A nanobody against the E3 ubiquitin-protein ligase SINA-like 2

Target, SINA-like 2 from Brassicaceae (possibly a single domain): MRNKCPACTLPIGNYRSRIMERVVTAVVVPCPNAKHGCKEKFSYGKELAHEKKCAFAPCYCPARNCNYSGVYKDLYSHYDVKHRVTSDNFSCGYPHNACVSVREGLLVLEEYRDGPLVVVQSFKEPQGVCVSVNCIAPSAPGVVKYSYELSYSRGGNNMTFGSGEMNRIRKVSFETPEKDFMLIPYYHQGEVNVLKVLNICIRRVVEEEAEEEEEEHEDEEEEDEDED

Starting nanobody, numbered sequentially rather than by an antibody scheme: EVQLVESGGGLVQAGGSLRLSCAASGRTSDILIVGWFRQAPGKERTFVARIYWEVDFTYYADSVKGRFTISRDNAKNTVYLQMNSLKPEDTAIYYCAAVPEKDYVDGPAYWGQGTQVTVSS

This is the structural model for those sequences.
């Protein structure tokens, strides 16, 4: 028979073990991402569950030879300053025509004011070109969610792929995805190194809190756009 | 390696036009994108326009849409920036830059020396 305390699951024969478990759960520790600005504090051991869902988890620049990492909002500013030539702006709800390389192609889309970076990637495969769309942000409460519709047209034919929730990733992968991509067969493409007439429409997924913030931000965006 | 030489800058009155040229030489087969950037005095260099080398697909900064046109002459390995309806705010040094196909997400690897554009009132 184990030496267990009737009031807990620990062995009775070790008061230090029982007391140490109580002390450990009473200890409050900061989020592992406190260095990035997270001010949340948790009971010891619970900070790891939060880390996976923290809005301050570091995100990584999608440029291959760039070592930048930071909070996803700072990554937006970094990319806009350092890598502008490979990024386009978009407005939610409006179609955007994009062009991306057929080989290891990557195009960044930036929502006009701010937001997580959206990344369109192409992967050349034996059966065709796979096109994926992801946003660079943690899967955390309060971080924007996107939906999108991606289409490709050539020679009078049209292909469409839609997603109700764009994947949120912290770092791009350069390996062909196993799911959540549009396959464009080679007989629908010309003999060029870029995909032309790739069209994407991105929308924010509407939630009650997001709708209130969206209304406030729309008023501010219209003021800022008049200055351009 | 690729070398870029800009030309066509100068002084022009507001509402006028200029055409900038960017002549590319060297291993131009490695180029995926050519872009124009500008830097006003005391400001950071900012994006103006880009064109893909293999297709006539262009993208413009909002501040120049409808006024500027980027184009390419395949026979001359030259990219042009036609600037119409110029404003004093367009005054800057204009730089041509090339993005190689390899590692293109790193941005421009080759830069020209720049050409001055001055728009007077």
């Amino acid at each position: 028979m184990r030496n267990k305390c009737p009031a807990c699951t620990l062995p009775i024969g070790n008061y230090r073990s029982r007391i140490m478990e109580r002390v450990v759960t009473a200890v409050v520790v900061p989020c592992p991402n406190a260095k990035h600005g997270c001010k949340e504090k948790f009971s010891y051991g619970k900070e790891l569950a939060h880390e996976k869902k923290c809005a301050f988890a570091p995100c990584y620049c999608p440029a291959r030879n760039c070592n930048y990492s930071g909070v996803y909002k700072d990554l937006y500013s970094h990319y806009d300053v350092k890598h502008r030539v490979t990024s386009d702006n978009f407005s939610c709800g409006y179609p955007h025509n994009a062009c991306v390389s057929v080989r290891e192609g990557l195009l960044v889309l930036e929502e006009y004011r701010d937001g997580p970076l959206v990344v369109v990637q192409s992967f050349k495969e034996p059966q065709g070109v796979c096109v994926s769309v992801n946003c660079i942000a943690p899967s955390a409460p309060g971080v924007v969610k996107y939906s999108y519709e991606l289409s490709y047209s050539r020679g009078g034919n049209n292909m469409t792929f839609g997603s109700g929730e764009m994947n949120r990733i912290r770092k791009v992968s350069f390996e062909t995805p196993e799911k959540d991509f549009m396959l464009i067969p080679y007989y629908h493409q010309g003999e060029v190194n870029v995909l032309k007439v790739l069209n994407i429409c991105i929308r924010r997924v509407v939630e009650e809190e997001a709708e209130e913030e969206e209304e406030e931000h729309e008023d501010e965006e219209e003021e800022d756009e008049d200055e351009d | 390696e690729v070398q870029l030489v800009e030309s066509g800058g100068g002084l022009v009155q507001a509402g006028g036009s200029l055409r900038l040229s960017c002549a590319a030489s060297g291993r131009t087969s490695d180029i995926l994108i050519v872009g124009w950037f500008r830097q006003a005095p005391g400001k950071e260099r900012t994006f103006v326009a880009r064109i893909y080398w293999e297709v006539d697909f262009t993208y413009y900064a909002d501040s120049v849409k409808g006024r500027f046109t980027i184009s390419r002459d395949n026979a001359k390995n030259t990219v042009y920036l036609q600037m119409n309806s110029l404003k004093p705010e367009d005054t800057a040094i204009y730089y041509c830059a090339a993005v190689p196909e390899k590692d293109y997400v790193d941005g421009p690897a080759y830069w020209g020396q720049g050409t001055q554009v001055t728009v007077s009132s």

All structures and effects on binding described here are computed, not measured.

Step 1 introduces Y52W and D106S into the nanobody, for a predicted gain. In CDR2, Tyr52 lies against the target's Cys99 and Val194 and hydrogen-bonds to the Cys99 backbone. Trp52 forgoes that bond but extends the contact to Val100. In CDR3, Ser106 gives up the aspartate's hydrogen bonds to the target's Arg64 and Asn65. Broader coverage of a nonpolar patch may outweigh the lost bonds, though the two mutations cannot be judged apart. The variant becomes the incumbent, the design that later mutations build on.

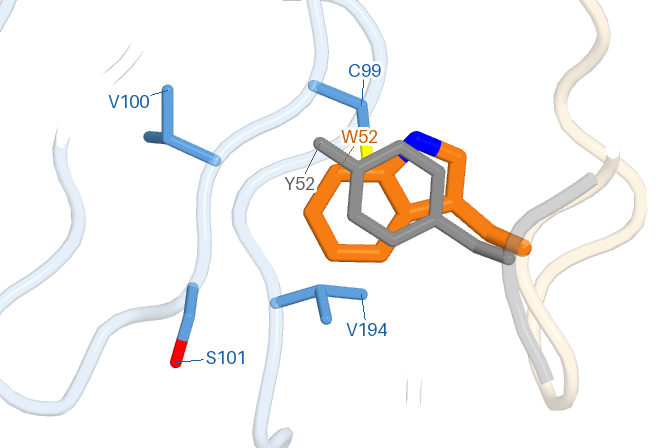
Y52W beside the target's Cys99, Val100 and Val194, with the old side chain gray, the new one orange and target residues blue. In every panel, a dashed line is a polar contact in that particular model; the description keeps to bonds found in a majority of the models.

Step 2, R50E with Y59F in CDR2, ranks far lower and is discarded. No reliable complex is obtained, so only the old contacts offer clues. Arg50 forms a salt bridge with the target's Asp88 and hydrogen-bonds to the backbone of Val85 and Ser87; glutamate would instead bring a negative charge toward Asp88. Phenylalanine, meanwhile, lacks the hydroxyl with which Tyr59 bonds to the backbone of the target's Asn89.

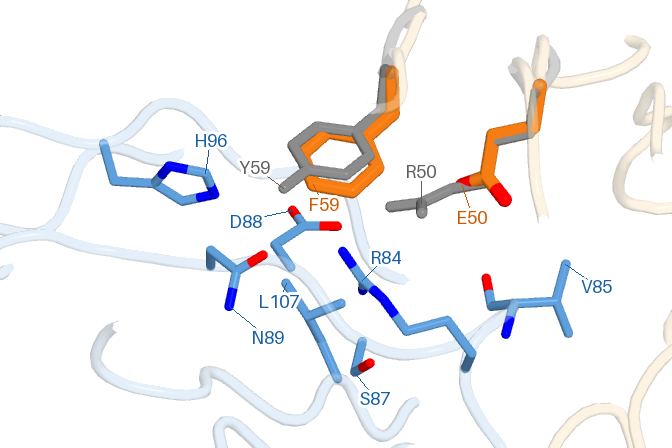
R50E and Y59F, overlaid on the incumbent's pose, near the target's Val85, Ser87, Asp88 and Asn89.

Step 3 combines Y59R with G107R in CDR3 and is predicted to impair binding. Arg59 makes salt bridges with the target's Asp80 and Glu110 and several hydrogen bonds, but approaches the like-charged Arg84. Arg107 only grazes the target, and the nanobody's Val55 loses contact with the target's Val194. Repulsion and the cost of stripping water from charged groups may cancel the new polar contacts. The incumbent stays.

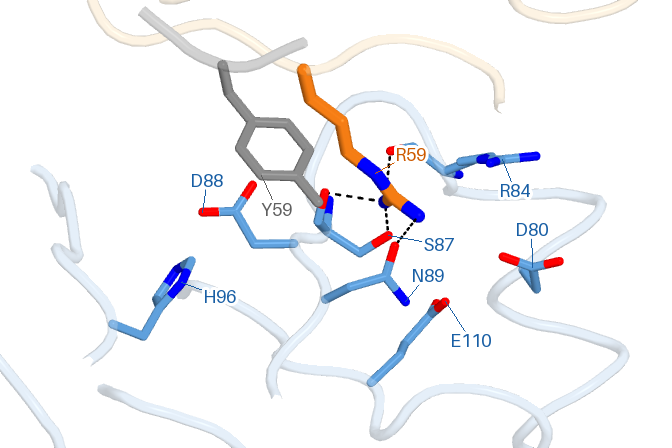
Y59R among the target's Asp80, Arg84, Asp88, Asn89 and Glu110.

In step 4, R50T, D56E and Y104V bring a large predicted loss, with no dependable pose, and are dropped. Threonine is too short and too neutral to reproduce the Arg50 network. Valine removes the CDR3 ring that covers the target's Thr86, Ser101, Gly105 and Leu106 and bonds to the Leu106 backbone. Asp56, in CDR2, only brushes the target's Lys196, so the other two mutations are the likelier causes.

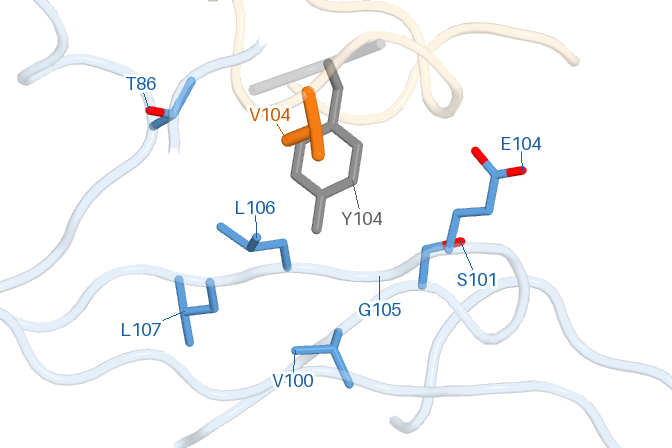
Y104V beside the target's Thr86, Ser101, Gly105 and Leu106.

Step 5 alters CDR3 with D103T and P108W, and the variant ranks far below the incumbent. In the incumbent, Asp103 hydrogen-bonds to the target's Asn65 and Pro108 rests on Val85. Threonine may miss the bond, or tryptophan may be too bulky for its place, but without a credible pose neither explanation can be checked. Neither mutation is kept.

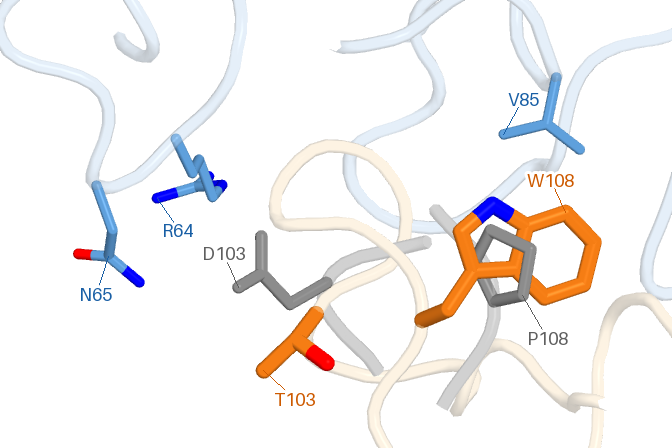
D103T and P108W with the target's Arg64, Asn65 and Val85.

Step 6, V105A with P108L in CDR3, is predicted to improve binding. Val105 contacts the target's Ala63, Arg64 and Leu106, whereas Ala105 lies against Glu104 and forms a main-chain hydrogen bond with Arg64. Leu108 touches the target's Val85 less than proline does. Elsewhere, the nanobody's Phe37, Trp52 and Phe57 pick up the target's Arg84, Ser101 and Val197, respectively. A smaller side chain and a freer backbone may together let the loop settle better. This variant is the new incumbent.

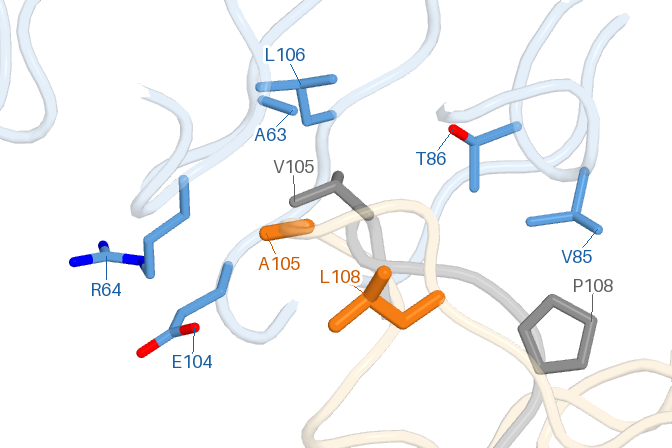
V105A and P108L near the target's Ala63, Arg64, Val85 and Glu104.

Step 7 makes V55Y and Y59L in CDR2, at a large predicted loss. Tyr55 keeps the valine's contact with the target's Val194 and trades packing against Lys196 for a backbone hydrogen bond. Leu59 still meets the target's Asp88 but loses both His96 and the bond to Asn89, and the nanobody's Phe57 parts from the target's Val197. The loop appears to fit less snugly, and the incumbent is retained.

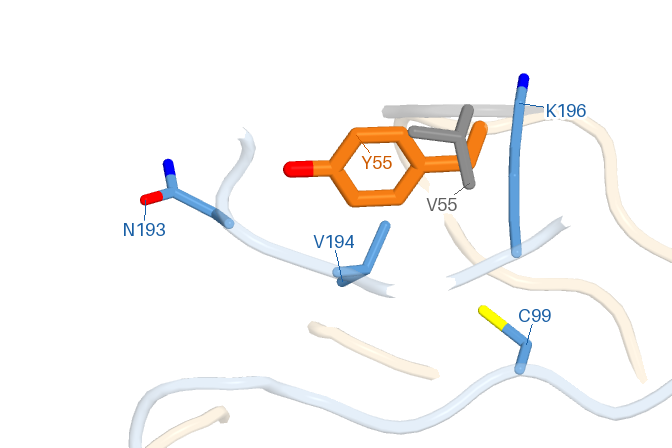
V55Y next to the target's Val194 and Lys196.

Step 8, comprising L32T, Y59H and Y104F, also ranks far lower and is set aside. In CDR1, Thr32 loses the leucine's faint contacts with the target's Ser101 and Val194. His59 preserves contact with the target's Asp88 and His96 but not the Asn89 bond, and Phe104 keeps Thr86 and Leu106 while releasing Ser101 and Gly105. The nanobody's Val55, Phe57 and Ser106 each lose a contact too, so the cost may be spread across the interface.

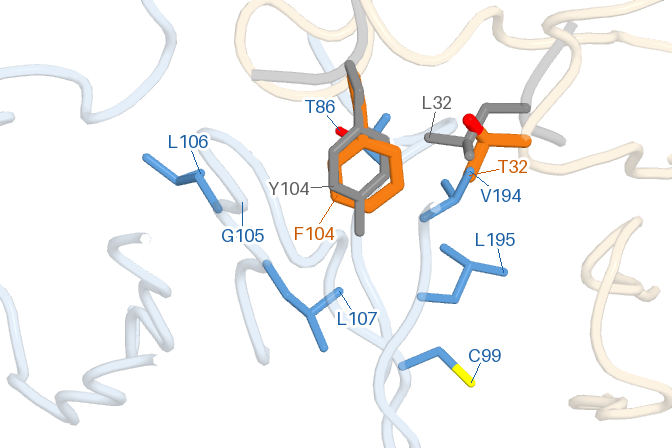
Y104F and L32T with the target's Thr86, Gly105, Leu106 and Val194.

Step 9 pairs V55Y with the reversion L108P and is predicted to impair binding severely. Tyr55 contacts the target's Val194 and Lys196, as valine does, and Pro108 regains Val85. The nanobody shifts, however, drawing its Trp52 off the target's Val100 and Ser101 and its Phe37 off Arg84. Either mutation could be responsible, although two poor results with Tyr55 suggest that a large ring is unwelcome there. The incumbent stands.

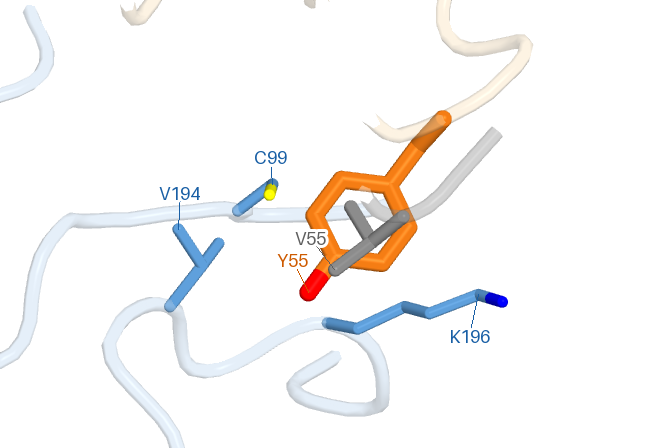
V55Y with the target's Cys99, Val194 and Lys196.

With R50N and Y59H, step 10 gives a large predicted loss and is not carried forward. Asn50 holds no stable contact with the target, forfeiting the Asp88 salt bridge and both backbone bonds. His59 hydrogen-bonds to the target's Asp88 but loses His96 and Asn89. A new salt bridge from the nanobody's Glu101 to the target's Arg103 apparently cannot compensate.

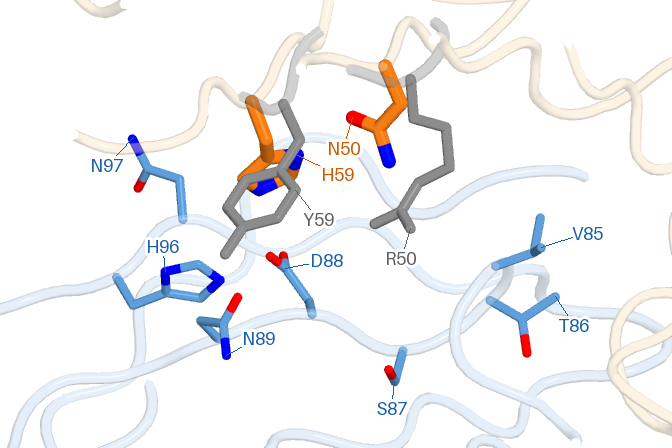
R50N and Y59H facing the target's Val85, Ser87, Asp88, Asn89 and His96.

Step 11 introduces R50V and E101Q; the variant ranks far lower, cannot be placed reliably on the target and is discarded. In the incumbent, Glu101 of CDR3 only skims the target's Ser101 and Arg103, while Arg50 makes bonds that valine cannot. Acidic, polar and nonpolar replacements for Arg50 have all accompanied large losses. None is tested alone, but the pattern points to a need for arginine's reach and charge.

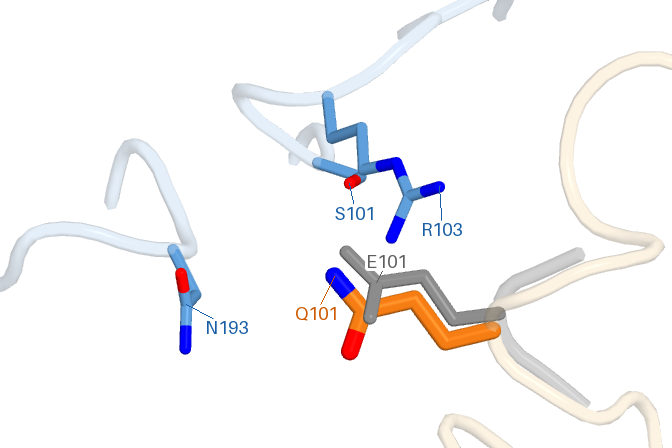
E101Q, overlaid on the incumbent's pose, near the target's Ser101 and Arg103.

Step 12, Y104F with A105S, ranks below the incumbent, which remains in place. Phe104 retains the tyrosine's contacts and adds the target's Val100, and Ser105 reproduces those of alanine. The local contacts thus do not explain the result. The visible losses lie in CDR2, where Trp52 leaves the target's Ser101 and Val55 leaves Val194 and Lys196.

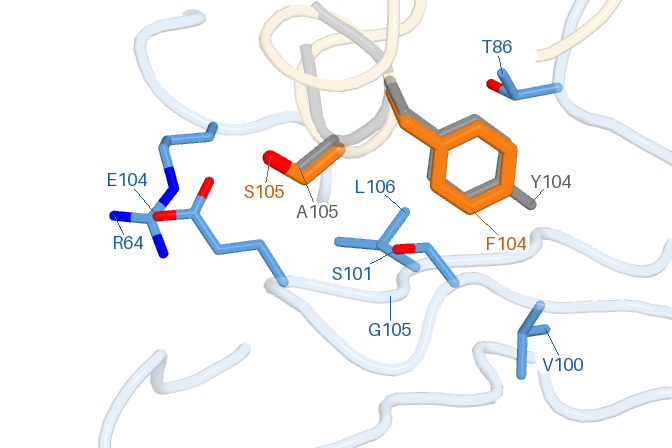
Y104F and A105S among the target's Arg64, Thr86, Val100, Glu104 and Leu106.

Step 13 makes I33L and V55I, and predicted binding is essentially unchanged. In CDR1, Leu33 is as marginal to the target's Val85 as isoleucine is. Ile55 keeps the target's Val194 but not Lys196, and the nanobody's Trp52 loses the target's Ser101. These conservative aliphatic exchanges seem tolerated, but they do not displace the incumbent.

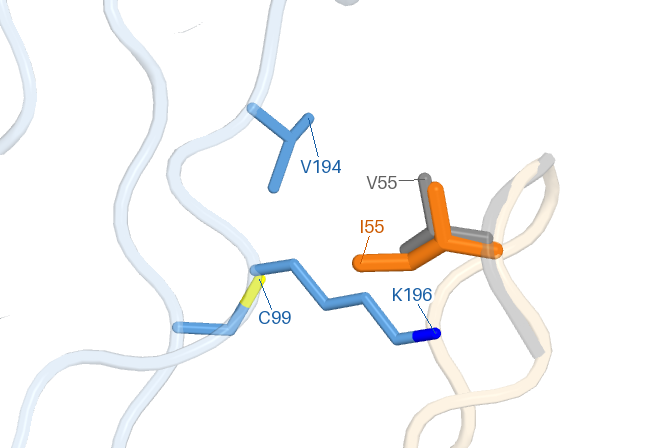
V55I alongside the target's Cys99, Val194 and Lys196.

In step 14, L32N and E101R produce a predicted loss and are not retained. Asn32 keeps only a slight touch on the target's Ser101. Arg101 finds no steady partner, perhaps because it reverses the charge near the target's Arg103. The nanobody's Ser106 also loses its hydrogen bonds to the target's Arg64 and His83, and Phe57 loses Val197, so peripheral mutations may disturb contacts some distance away.

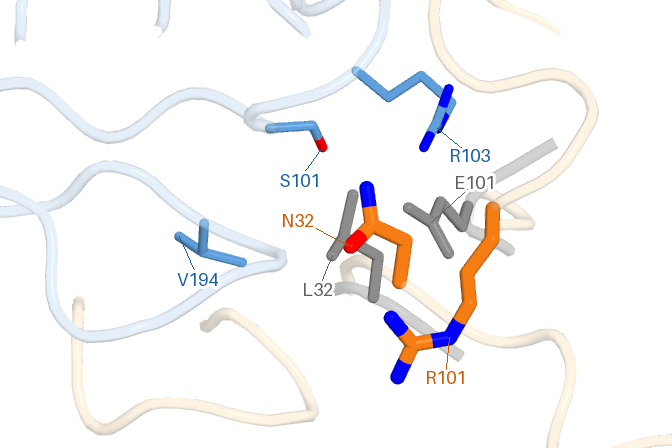
L32N and E101R near the target's Ser101, Arg103 and Val194.

Step 15 combines I33F, E54S and S106K, and it ranks higher. Phe33 turns a glancing contact with the target's Val85 into real packing. Position 54, in CDR2, has no steady target contact before or after. Lys106 lies along the target's Arg64 instead of bonding to its backbone, and keeps the main-chain bond to His83. The nanobody's Tyr104 and Gly107 gain hydrogen bonds to the target's Ser101 and His83, respectively, while Trp52 loses Ser101. Fuller coverage of Val85 and a better-seated CDR3 are plausible contributors. All three mutations pass into the new incumbent.

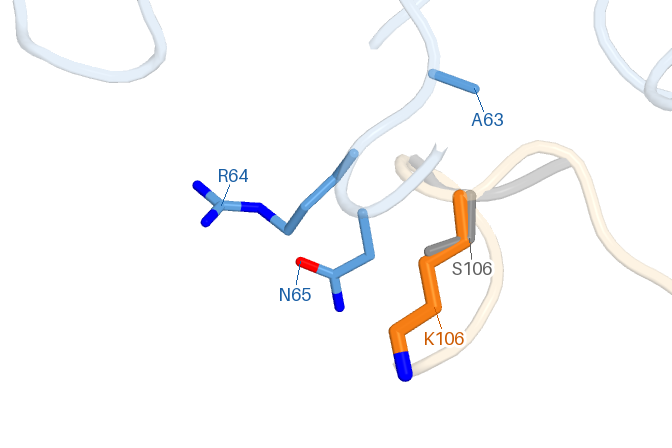
S106K beside the target's Ala63, Arg64 and Asn65.

Step 16, F57L with K106Q, is predicted to impair binding greatly and is discarded. Gln106 preserves the lysine's contacts. In CDR2, however, Phe57 spans the target's Asn97, Ala98, Cys99, Lys196 and Val197, of which Leu57 reaches only Cys99. The nanobody's Trp52 and Val55 both lose the target's Val194, and Arg50 comes close to the target's like-charged Arg84. The missing ring is the likelier cause, since it may brace its neighbours.

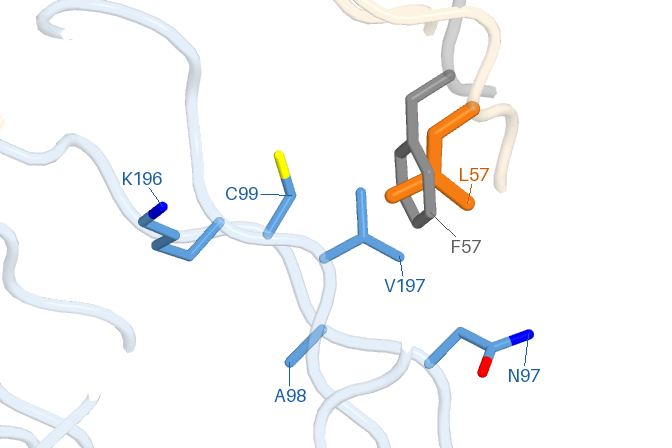
F57L against the target's Asn97, Ala98, Cys99, Lys196 and Val197.

The best design overall is the incumbent from step 15. It carries I33F, Y52W, E54S, V105A, D106K and P108L, ranks far above the starting nanobody and has a confidently predicted interface.

Its sequence is: EVQLVESGGGLVQAGGSLRLSCAASGRTSDILFVGWFRQAPGKERTFVARIWWSVDFTYYADSVKGRFTISRDNAKNTVYLQMNSLKPEDTAIYYCAAVPEKDYAKGLAYWGQGTQVTVSS

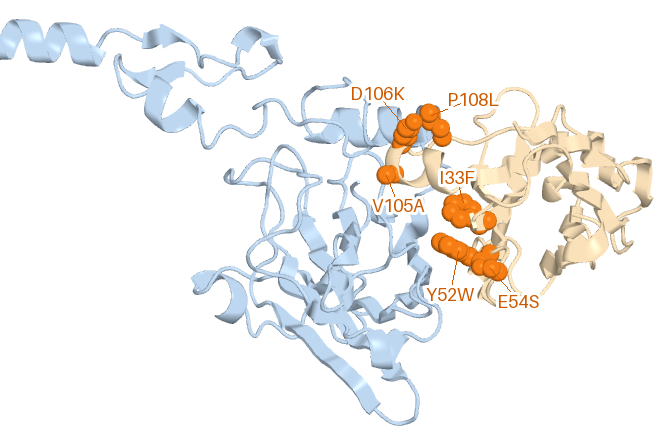
The final complex, with the target pale blue, the nanobody pale orange and side chains that differ from the start as orange spheres.

The predictions favor a binder that joins a polar anchor to two areas of nonpolar packing, though every mutation is tested in combination. The anchor is the nanobody's Arg50, paired with the target's Asp88 and the nearby backbone, together with Tyr59, which lies on Asp88 and His96 and bonds to Asn89. The target's surface around Cys99, Val100, Val194 and Val197 suits aromatic side chains at nanobody positions 52 and 57 and a modest aliphatic one at 55. The target's Val85 is covered by the nanobody's Phe33, Phe37, Val99, Ala109 and Trp111.

In CDR3, the predictions favor tyrosine at 104 over the target's Thr86, Ser101 and Gly105, glutamate at 101 opposite Arg103, alanine at 105 and leucine at 108. The main chain from 105 to 107 bonds to the target's Arg64 and His83, and position 106 accepts quite different side chains. They disfavor variants that replace Arg50, Tyr59 or Tyr104, shrink Phe57, put a large ring at 55 or 108, or place arginine near the target's Arg84 or Arg103. Extra polar contacts alone do not secure a higher rank, and keeping the neighbouring packing intact appears to matter as much.